# Editing a nanobody against a gamma-glutamylcyclotransferase AIG2-like domain-containing protein

Target sequence: MKPLFVYGTLCPGRSNAHILEAIGGEWRPGYVTGTFYARGWGAAADFPGIVLDAHGPRVNGYLFLSDRLAAHWPMLDDFEEGYDRVPVEVTTDDGQQISAWIYQLQPRG

Starting nanobody, numbered sequentially: QVQLQESGGGLVQPGGSLRLSCAASGSDFPIPLMGWYRQPPGKQREWVATISLGGNTNYADSVKGRFAISRDNAKNTVYLQMNDLKPEDTAVYYCNAAKRMFSSWGQGTQVTVSS

Modelled complex:
């Protein structure tokens, strides 16, 4: 089961943290690399997001690890309209590389 | 800026039913995710059920099979049908409306299940 990497309001202590807390799981801090945009486009025009780039700057966030994620992907995909759920390699704060899912901005049209 | 108004709470006997409603008003529609949470006496708030704009539903194990969440997107209203109510369902029930940048919470409606 791949964890979900989050970097916005789904993070612990943020305004939507309760959504993942309801699923139940564990958190690990880490980062991915990419360009962070303060404003997206299309369905994400009023919201920030990342476009992954292996050579880009670090974007800090959290891995959410839960065996229950599979039942909730349809809800999470609906919640993240304007973003695509794609694989990513996450570097944890203790230096491990973990394969995860991330929501990144959809390509411009 | 979404404001939420819950209704439908009350006193009910064990085995009874109630239907909660939560009407959303303001701006920034449609709302991608709506849900119900509850706070039993002396306990922390706990998740009950959520429903996405696309109609995907999820339930806490403790209510699965007894509660049903639904929404009317034209009215921006979410409902919770509560059947076969038990004393442990006694709580203040809170409506939540979540969008990527923010979450809004209602003030809550009391449900009391007692003989």
């Amino acid at each position: 089961m791949k964890p979900l990497f989050v970097y916005g309001t789904l993070c612990p202590g943020r305004s939507n943290a309760h959504i993942l807390e309801a699923i139940g799981g564990e958190w690990r801090p880490g980062y991915v690399t990419g360009t962070f945009y303060a404003r997206g486009w299309g369905a994400a025009a009023d919201f920030p997001g990342i476009v992954l780039d292996a050579h880009g700057p670090r974007v800090n966030g959290y891995l959410f690890l839960s065996d229950r994620l599979a039942a909730h992907w349809p809800m999470l995909d609906d919640f993240e309209e304007g973003y695509d759920r794609v694989p990513v390699e996450v570097t944890t704060d203790d230096g491990q590389q973990i394969s995860a899912w991330i929501y990144q901005l959809q390509p411009r049209g | 800026q979404v404001q939420l108004q819950e209704s439908g709470g009350g006193l009910v006997q064990p085995g009874g039913s109630l239907r909660l409603s939560c009407a959303a008003s303001g701006s920034d529609f449609p709302i991608p995710l709506m849900g119900w949470y509850r706070q039993p006496p002396g306990k922390q708030r706990e998740w009950v059920a959520t429903i996405s704009l696309g109609g995907n539903t999820n339930y806490a194990d403790s209510v699965k099979g007894r509660f049903a969440i639904s929404r009317d997107n034209a009215k921006n209203t979410v409902y919770l049908q509560m059947n076969d109510l038990k004393p442990e369902d006694t709580a203040v029930y809170y409506c939540n409306a979540a969008k990527r940048m923010f979450s809004s919470w209602g003030q809550g409606t009391q449900v009391t299940v007692s003989s």

All structures and outcomes here are computed predictions, not measurements.

## Leu33Ile + Asn96Asp + Ser103Ile

Binder Leu33 rests against target Ile19, Met75 and Phe79, while binder Asn96 and Ser103 hydrogen-bond to target His18. What happens when all three change?

Result: The variant is predicted to bind far more weakly than the parent sequence. No reliable pose emerges to show which edit matters.

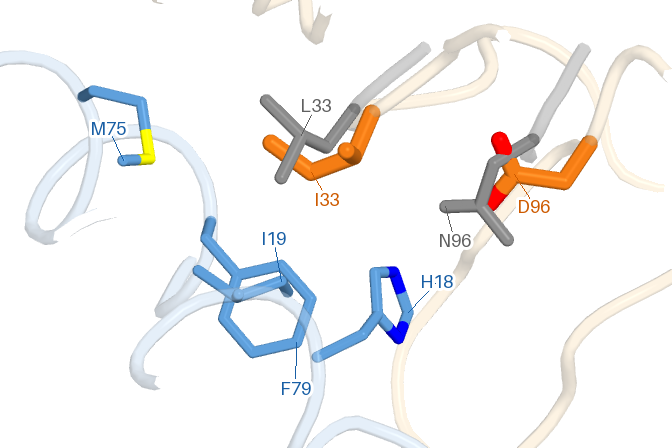
Leu33Ile + Asn96Asp (old side chains gray, new orange) near target His18, Ile19, Met75 and Phe79 (blue). Each close-up shows one of several predicted models, with close polar atoms joined by dashes; some don't hold up in repeat predictions, and the text doesn't count them.

## Ser103Arg

Binder Ser103 hydrogen-bonds to target Asn16 and His18. How does arginine fare here?

Result: Predicted binding is much weaker, with no dependable pose. Arginine is probably too long to reproduce serine's close polar contacts.

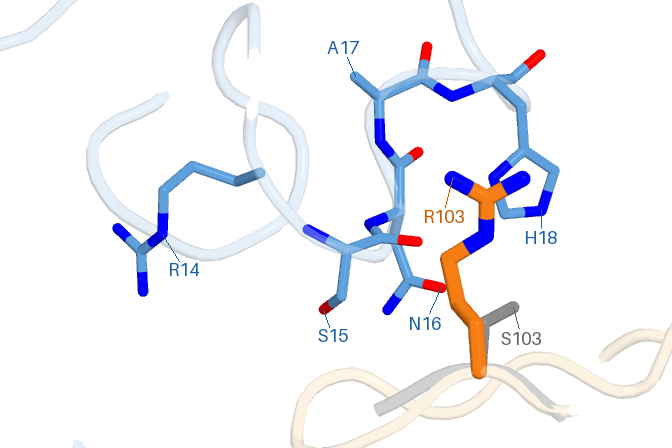
Ser103Arg, overlaid on the parent pose, near target Asn16 and His18.

## Asn56Lys + Ala98Val

Binder Asn56 touches target Pro74 and hydrogen-bonds to Asp78; binder Ala98 grazes target Asn16, Ile19 and Phe79. What do larger residues do?

Result: This variant is expected to bind far more weakly and cannot be placed confidently. Crowding at either site could be responsible.

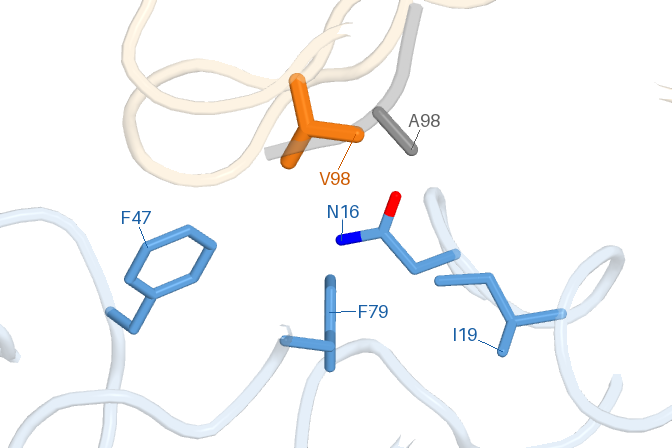
Ala98Val near target Asn16, Ile19 and Phe79.

## Ser52Lys

Binder Ser52 sits against target Met75 and hydrogen-bonds to Asp78. What if it becomes lysine?

Result: Modelled binding weakens sharply, and the pose is uncertain. Despite the nearby negative charge, lysine may simply not fit.

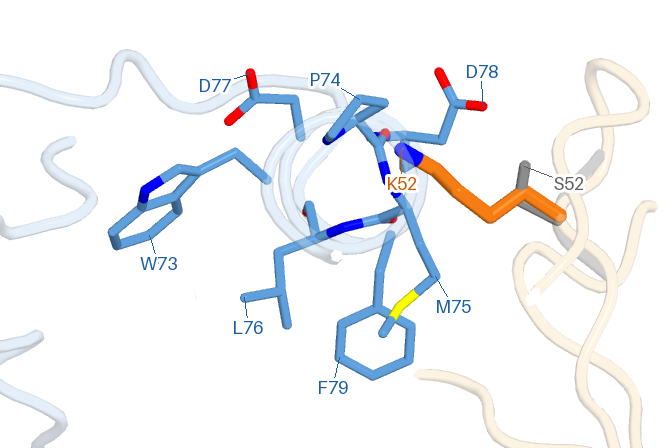
Ser52Lys, overlaid on the parent pose, near target Met75 and Asp78.

## Leu33Ile + Asn56Gly + Arg100Phe

Binder Arg100 forms a salt bridge with target Glu80 and contacts Phe47 and Tyr83. What if it changes along with Leu33 and Asn56, which meet target Met75 and Asp78 respectively?

Result: The prediction is much weaker binding, without a settled pose. Removing partners for both target acids may contribute.

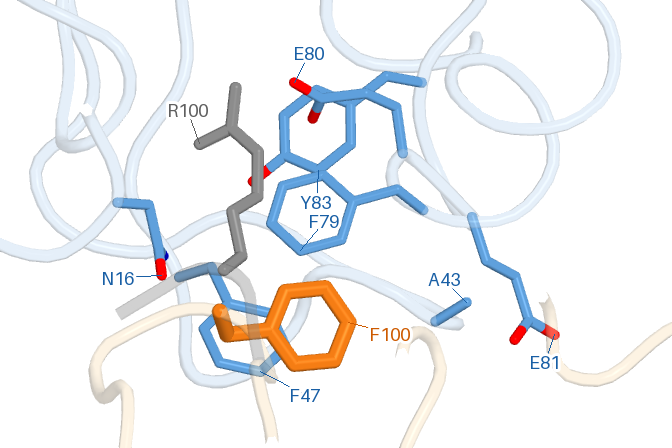
Arg100Phe, overlaid on the parent pose, near target Phe47, Glu80 and Tyr83.

## Asn96Gln + Lys99Tyr

Binder Asn96 hydrogen-bonds to target His18; binder Lys99 touches target Phe47 and bonds through its backbone to Asn16. How do these replacements compare?

Result: The variant is predicted to bind far more weakly. With no trustworthy pose, the cause stays open.

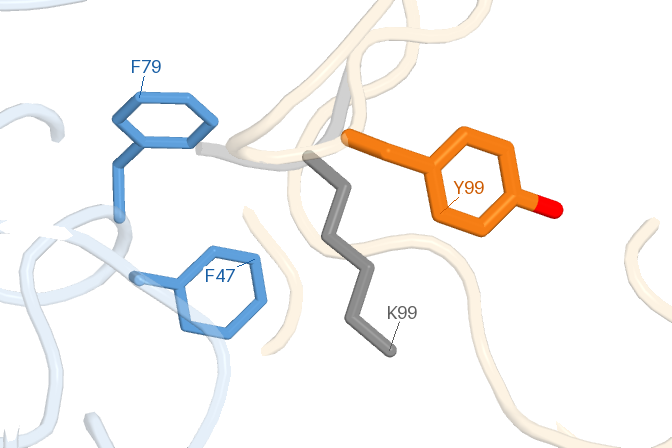
Lys99Tyr near target Phe47 and Phe79.

## Asn56Ser + Asn58Val + Ser103Asp

These binder residues hydrogen-bond, in order, to the target's Asp78, its Ala71 backbone, and its Asn16 and His18. What follows from exchanging them?

Result: Computed binding falls steeply, leaving no clear pose. Several hydrogen bonds may be disrupted together.

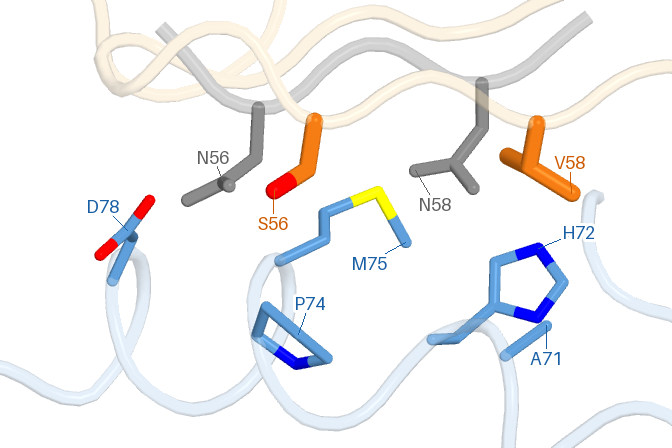
Asn56Ser + Asn58Val near target Ala71, His72 and Asp78.

## Gly54Arg

Binder Gly54 hydrogen-bonds to target Asp78 through its backbone. What does adding a side chain do?

Result: The variant is predicted to bind more tightly and becomes the parent sequence. Arg54 lies against target Asp78 in a salt bridge, and binder Trp47 gains contact with target His72. Charge pairing likely explains the gain.

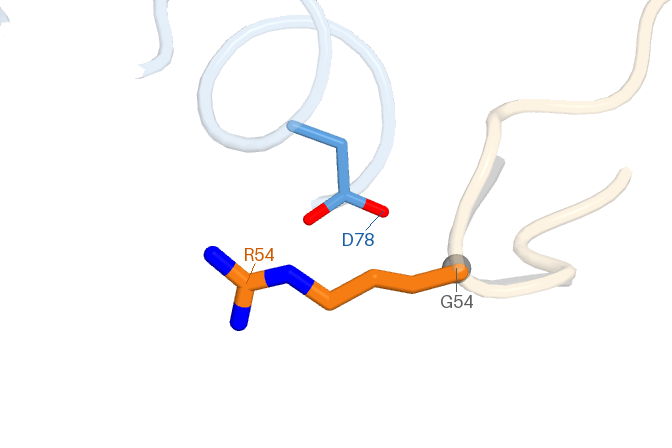
Gly54Arg beside target Asp78.

## Asn96Leu + Arg100Lys + Ser103Asn

Binder Asn96 and Ser103 hydrogen-bond to target His18, and Arg100 pairs with target Glu80. How does this combination fare?

Result: Binding is predicted to be far weaker. Leu96 touches target His18 without a hydrogen bond, Asn103 bonds to target Ser15 and His18 but not Asn16, and Lys100 lacks the salt bridge. Any of these losses could matter.

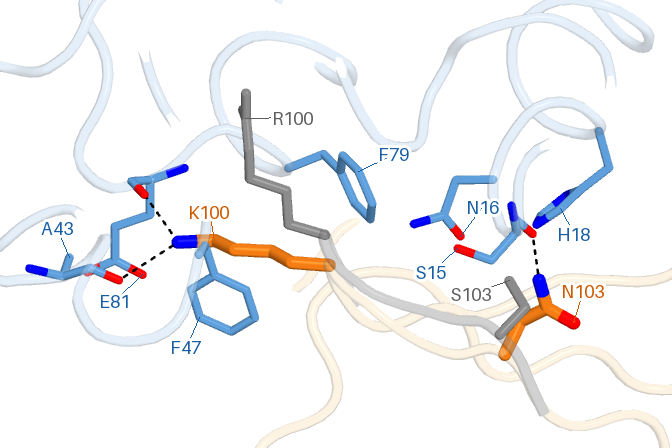
Arg100Lys + Ser103Asn near target Ser15, His18, Phe47 and Glu81.

## Arg54Gln + Ser103Arg

Binder Arg54 pairs with target Asp78, and Ser103 with target Asn16 and His18. What if the positive charge moves to position 103?

Result: The variant is expected to bind much more weakly, with no reliable pose. Ser103Arg did this alone, so Gln54's effect is unclear.

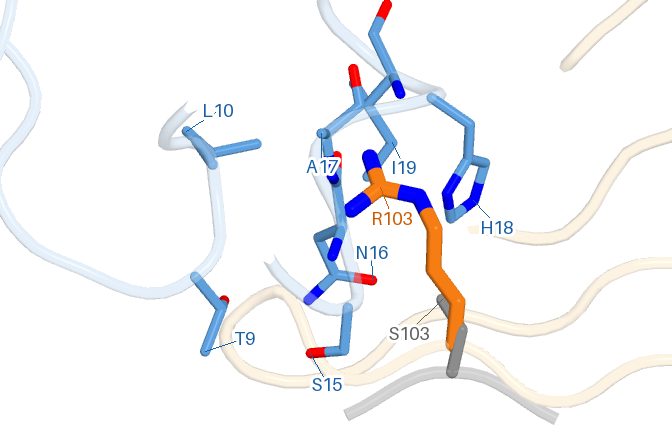
Ser103Arg, overlaid on the parent pose, near target Ser15, Asn16 and His18.

## Ser103Gly

What happens without the binder serine side chain that links target Asn16 and His18?

Result: Predicted binding drops greatly. Gly103 only brushes target Asn16, suggesting that serine's hydrogen bonds matter and small size is not enough.

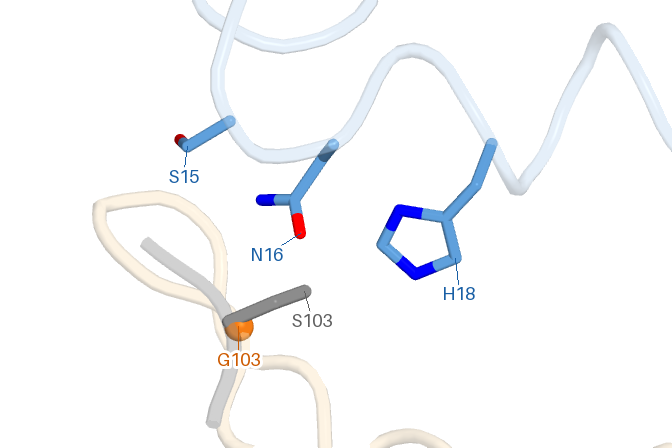
Ser103Gly near target Ser15, Asn16 and His18.

## Pro32Lys + Leu33Val + Lys99Thr

Binder Pro32 touches target Phe79, Leu33 meets target Ile19, Met75 and Phe79, and Lys99's backbone bonds to target Asn16. What do these edits bring?

Result: Predicted to bind more tightly, this variant becomes the parent sequence. Lys32 keeps target Phe79 and adds a salt bridge to Glu81. Val33 retains target Met75 and Phe79, Thr99 keeps the backbone bond, and binder Phe29 gains target Asp46 and Phe47. The new charge pair may help, but no edit is isolated.

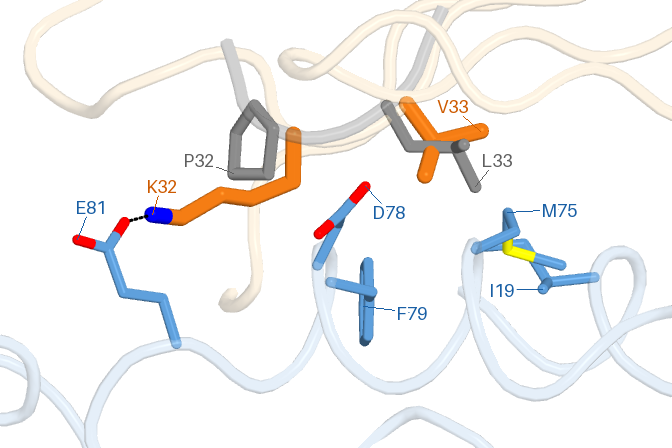
Pro32Lys + Leu33Val near target Met75, Phe79 and Glu81.

## Ser103Met

How does methionine compare with binder Ser103, which still hydrogen-bonds to target Asn16 and His18?

Result: The variant is modelled as binding far more weakly. Met103 touches target His18 but makes neither bond, and binder Tyr37 and Asn96 lose their packing there. Its bulk probably disturbs this cluster.

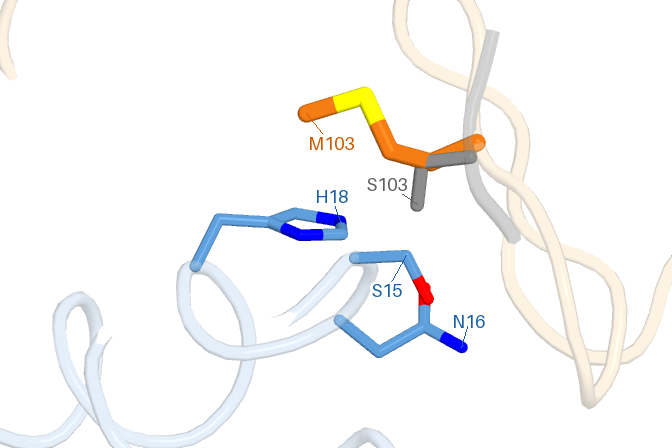
Ser103Met near target Asn16 and His18.

## Ser52His + Ser103Ala

Binder Ser52 hydrogen-bonds to target Asp78, and Ser103 to target Asn16 and His18. What if both are replaced?

Result: Much weaker binding is predicted. The pose shifts, His52 bonds to target Glu81 instead, and Ala103 makes only glancing contact. Histidine's bulk and the missing hydroxyls may both contribute.

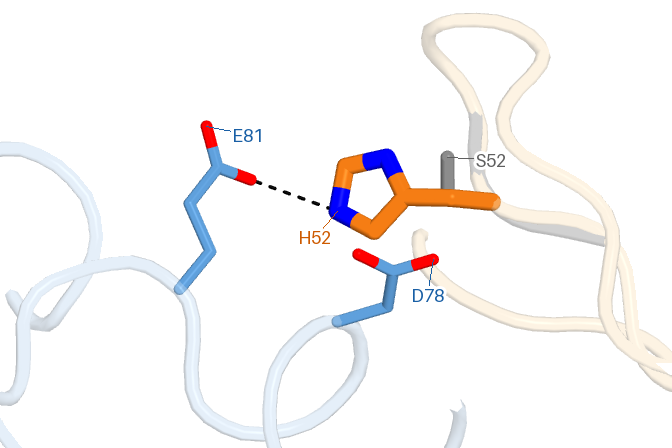
Ser52His near target Asp78 and Glu81, with the parent overlaid on the new pose.

## Phe29Leu

Binder Phe29 leans on target Asp46 and Phe47. What does leucine change?

Result: Predicted binding is about the same, and the parent sequence stays. Leu29 keeps only target Phe47, so the Asp46 contact seems dispensable.

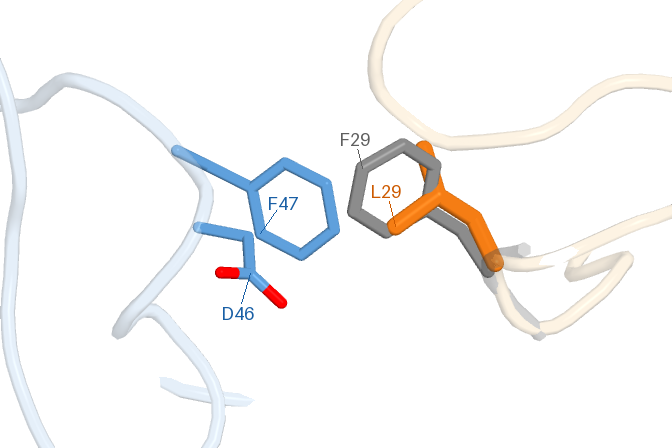
Phe29Leu near target Asp46 and Phe47.

## Asn96Leu + Arg100Glu + Met101Ile

These binder residues engage target His18, Glu80 and Phe47 respectively. What follows when they change together?

Result: The variant is predicted to bind much more weakly. Ile101 preserves methionine's contacts, but Leu96 loses its hydrogen bond and Glu100 sits near target Glu80, where the like charges probably repel.

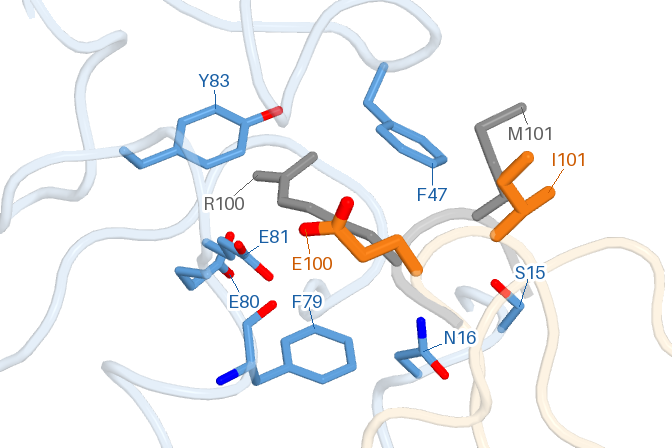
Arg100Glu + Met101Ile near target Phe47, Glu80 and Tyr83.

## Asn56Trp + Ala98Thr

Binder Asn56 hydrogen-bonds to target Asp78, while Ala98 lightly touches target Asn16, Ile19 and Phe79. What does extra bulk do?

Result: Modelled binding is weaker. Trp56 rests on target Pro74 and Met75, and Thr98 bonds to target His18. The hydrogen bonds from position 56 to target Asp78 and from Ser103 to target His18 disappear, perhaps outweighing the added contacts.

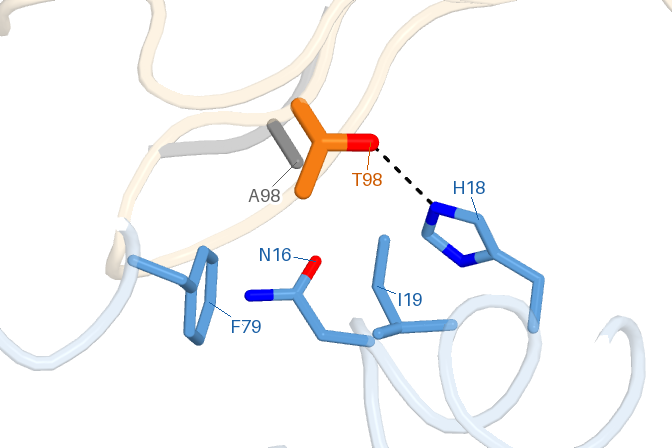
Ala98Thr near target His18, Ile19 and Phe79.

## Phe29Asn

What if a polar residue replaces binder Phe29 against target Asp46 and Phe47?

Result: Predicted binding is essentially unchanged, and Phe29 stays. Asn29 still touches target Phe47, suggesting that no aromatic ring is needed here.

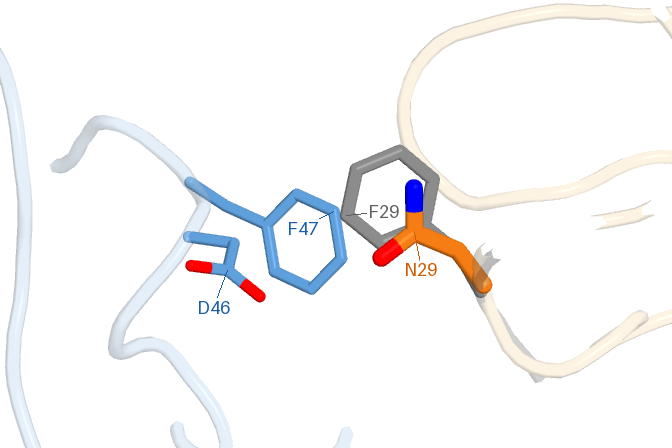
Phe29Asn near target Asp46 and Phe47.

## Leu53Asn + Arg100Lys

Binder Leu53 has no consistent target contact, while Arg100 pairs with target Glu80 amid Phe47, Phe79 and Tyr83. How does this pair fare?

Result: The variant is predicted to bind more tightly, and both edits are kept. Asn53 skims target Asp78 and Glu81. Lys100 retains the salt bridge and aromatic contacts but loses the hydrogen bond to target Tyr83. These contacts do not explain the gain.

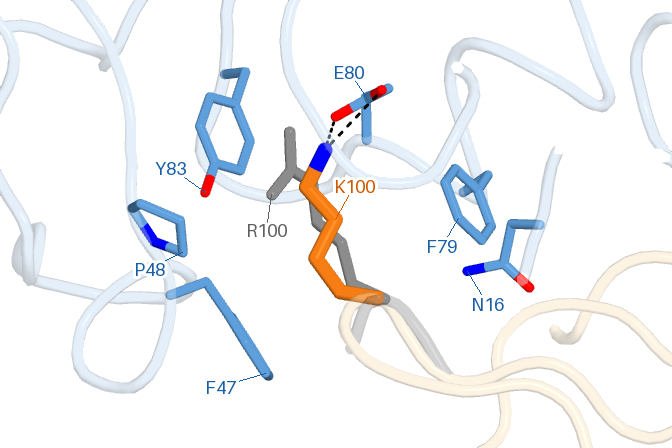
Arg100Lys near target Phe47, Phe79, Glu80 and Tyr83.

## What does this target want from a binder?

The best design carries Pro32Lys + Leu33Val + Leu53Asn + Gly54Arg + Lys99Thr + Arg100Lys. It has a confidently modelled interface and is predicted to bind far more tightly than the start.

Final sequence: QVQLQESGGGLVQPGGSLRLSCAASGSDFPIKVMGWYRQPPGKQREWVATISNRGNTNYADSVKGRFAISRDNAKNTVYLQMNDLKPEDTAVYYCNAATKMFSSWGQGTQVTVSS

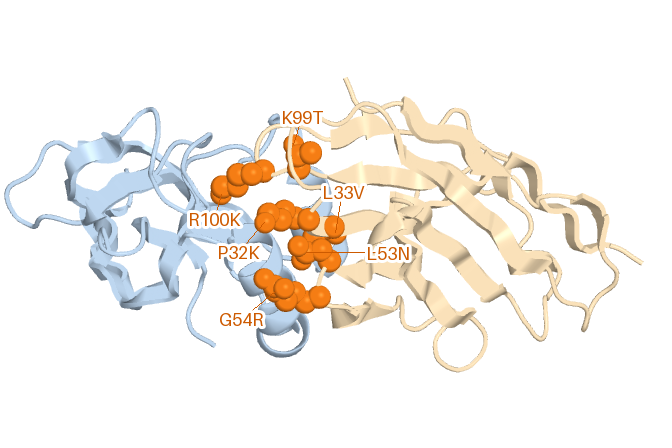
The final complex, with the target pale blue, the binder pale orange and changed side chains as orange spheres.

The predictions favor positive side chains that can reach the target's acids. Binder Lys100 pairs with target Glu80, while Lys32 and Arg54 pair with target Glu81 in the final model, Arg54 still touching target Asp78. Nonpolar contact accompanies these charges, with binder Val33 on target Met75 and Phe79, and binder Met101 on target Phe47.

They also favor compact hydrogen-bonding residues: binder Ser52 and Asn56 at target Asp78, Asn96 at target His18, and most clearly Ser103 at target Asn16 and His18. Binder position 29 tolerates different chemistries.

The predictions argue against replacing Ser103 or enlarging Ser52. Less certainly, because those edits came in combinations, they disfavor replacing Asn56 or Asn96, enlarging Ala98, or removing the positive charge at binder position 100.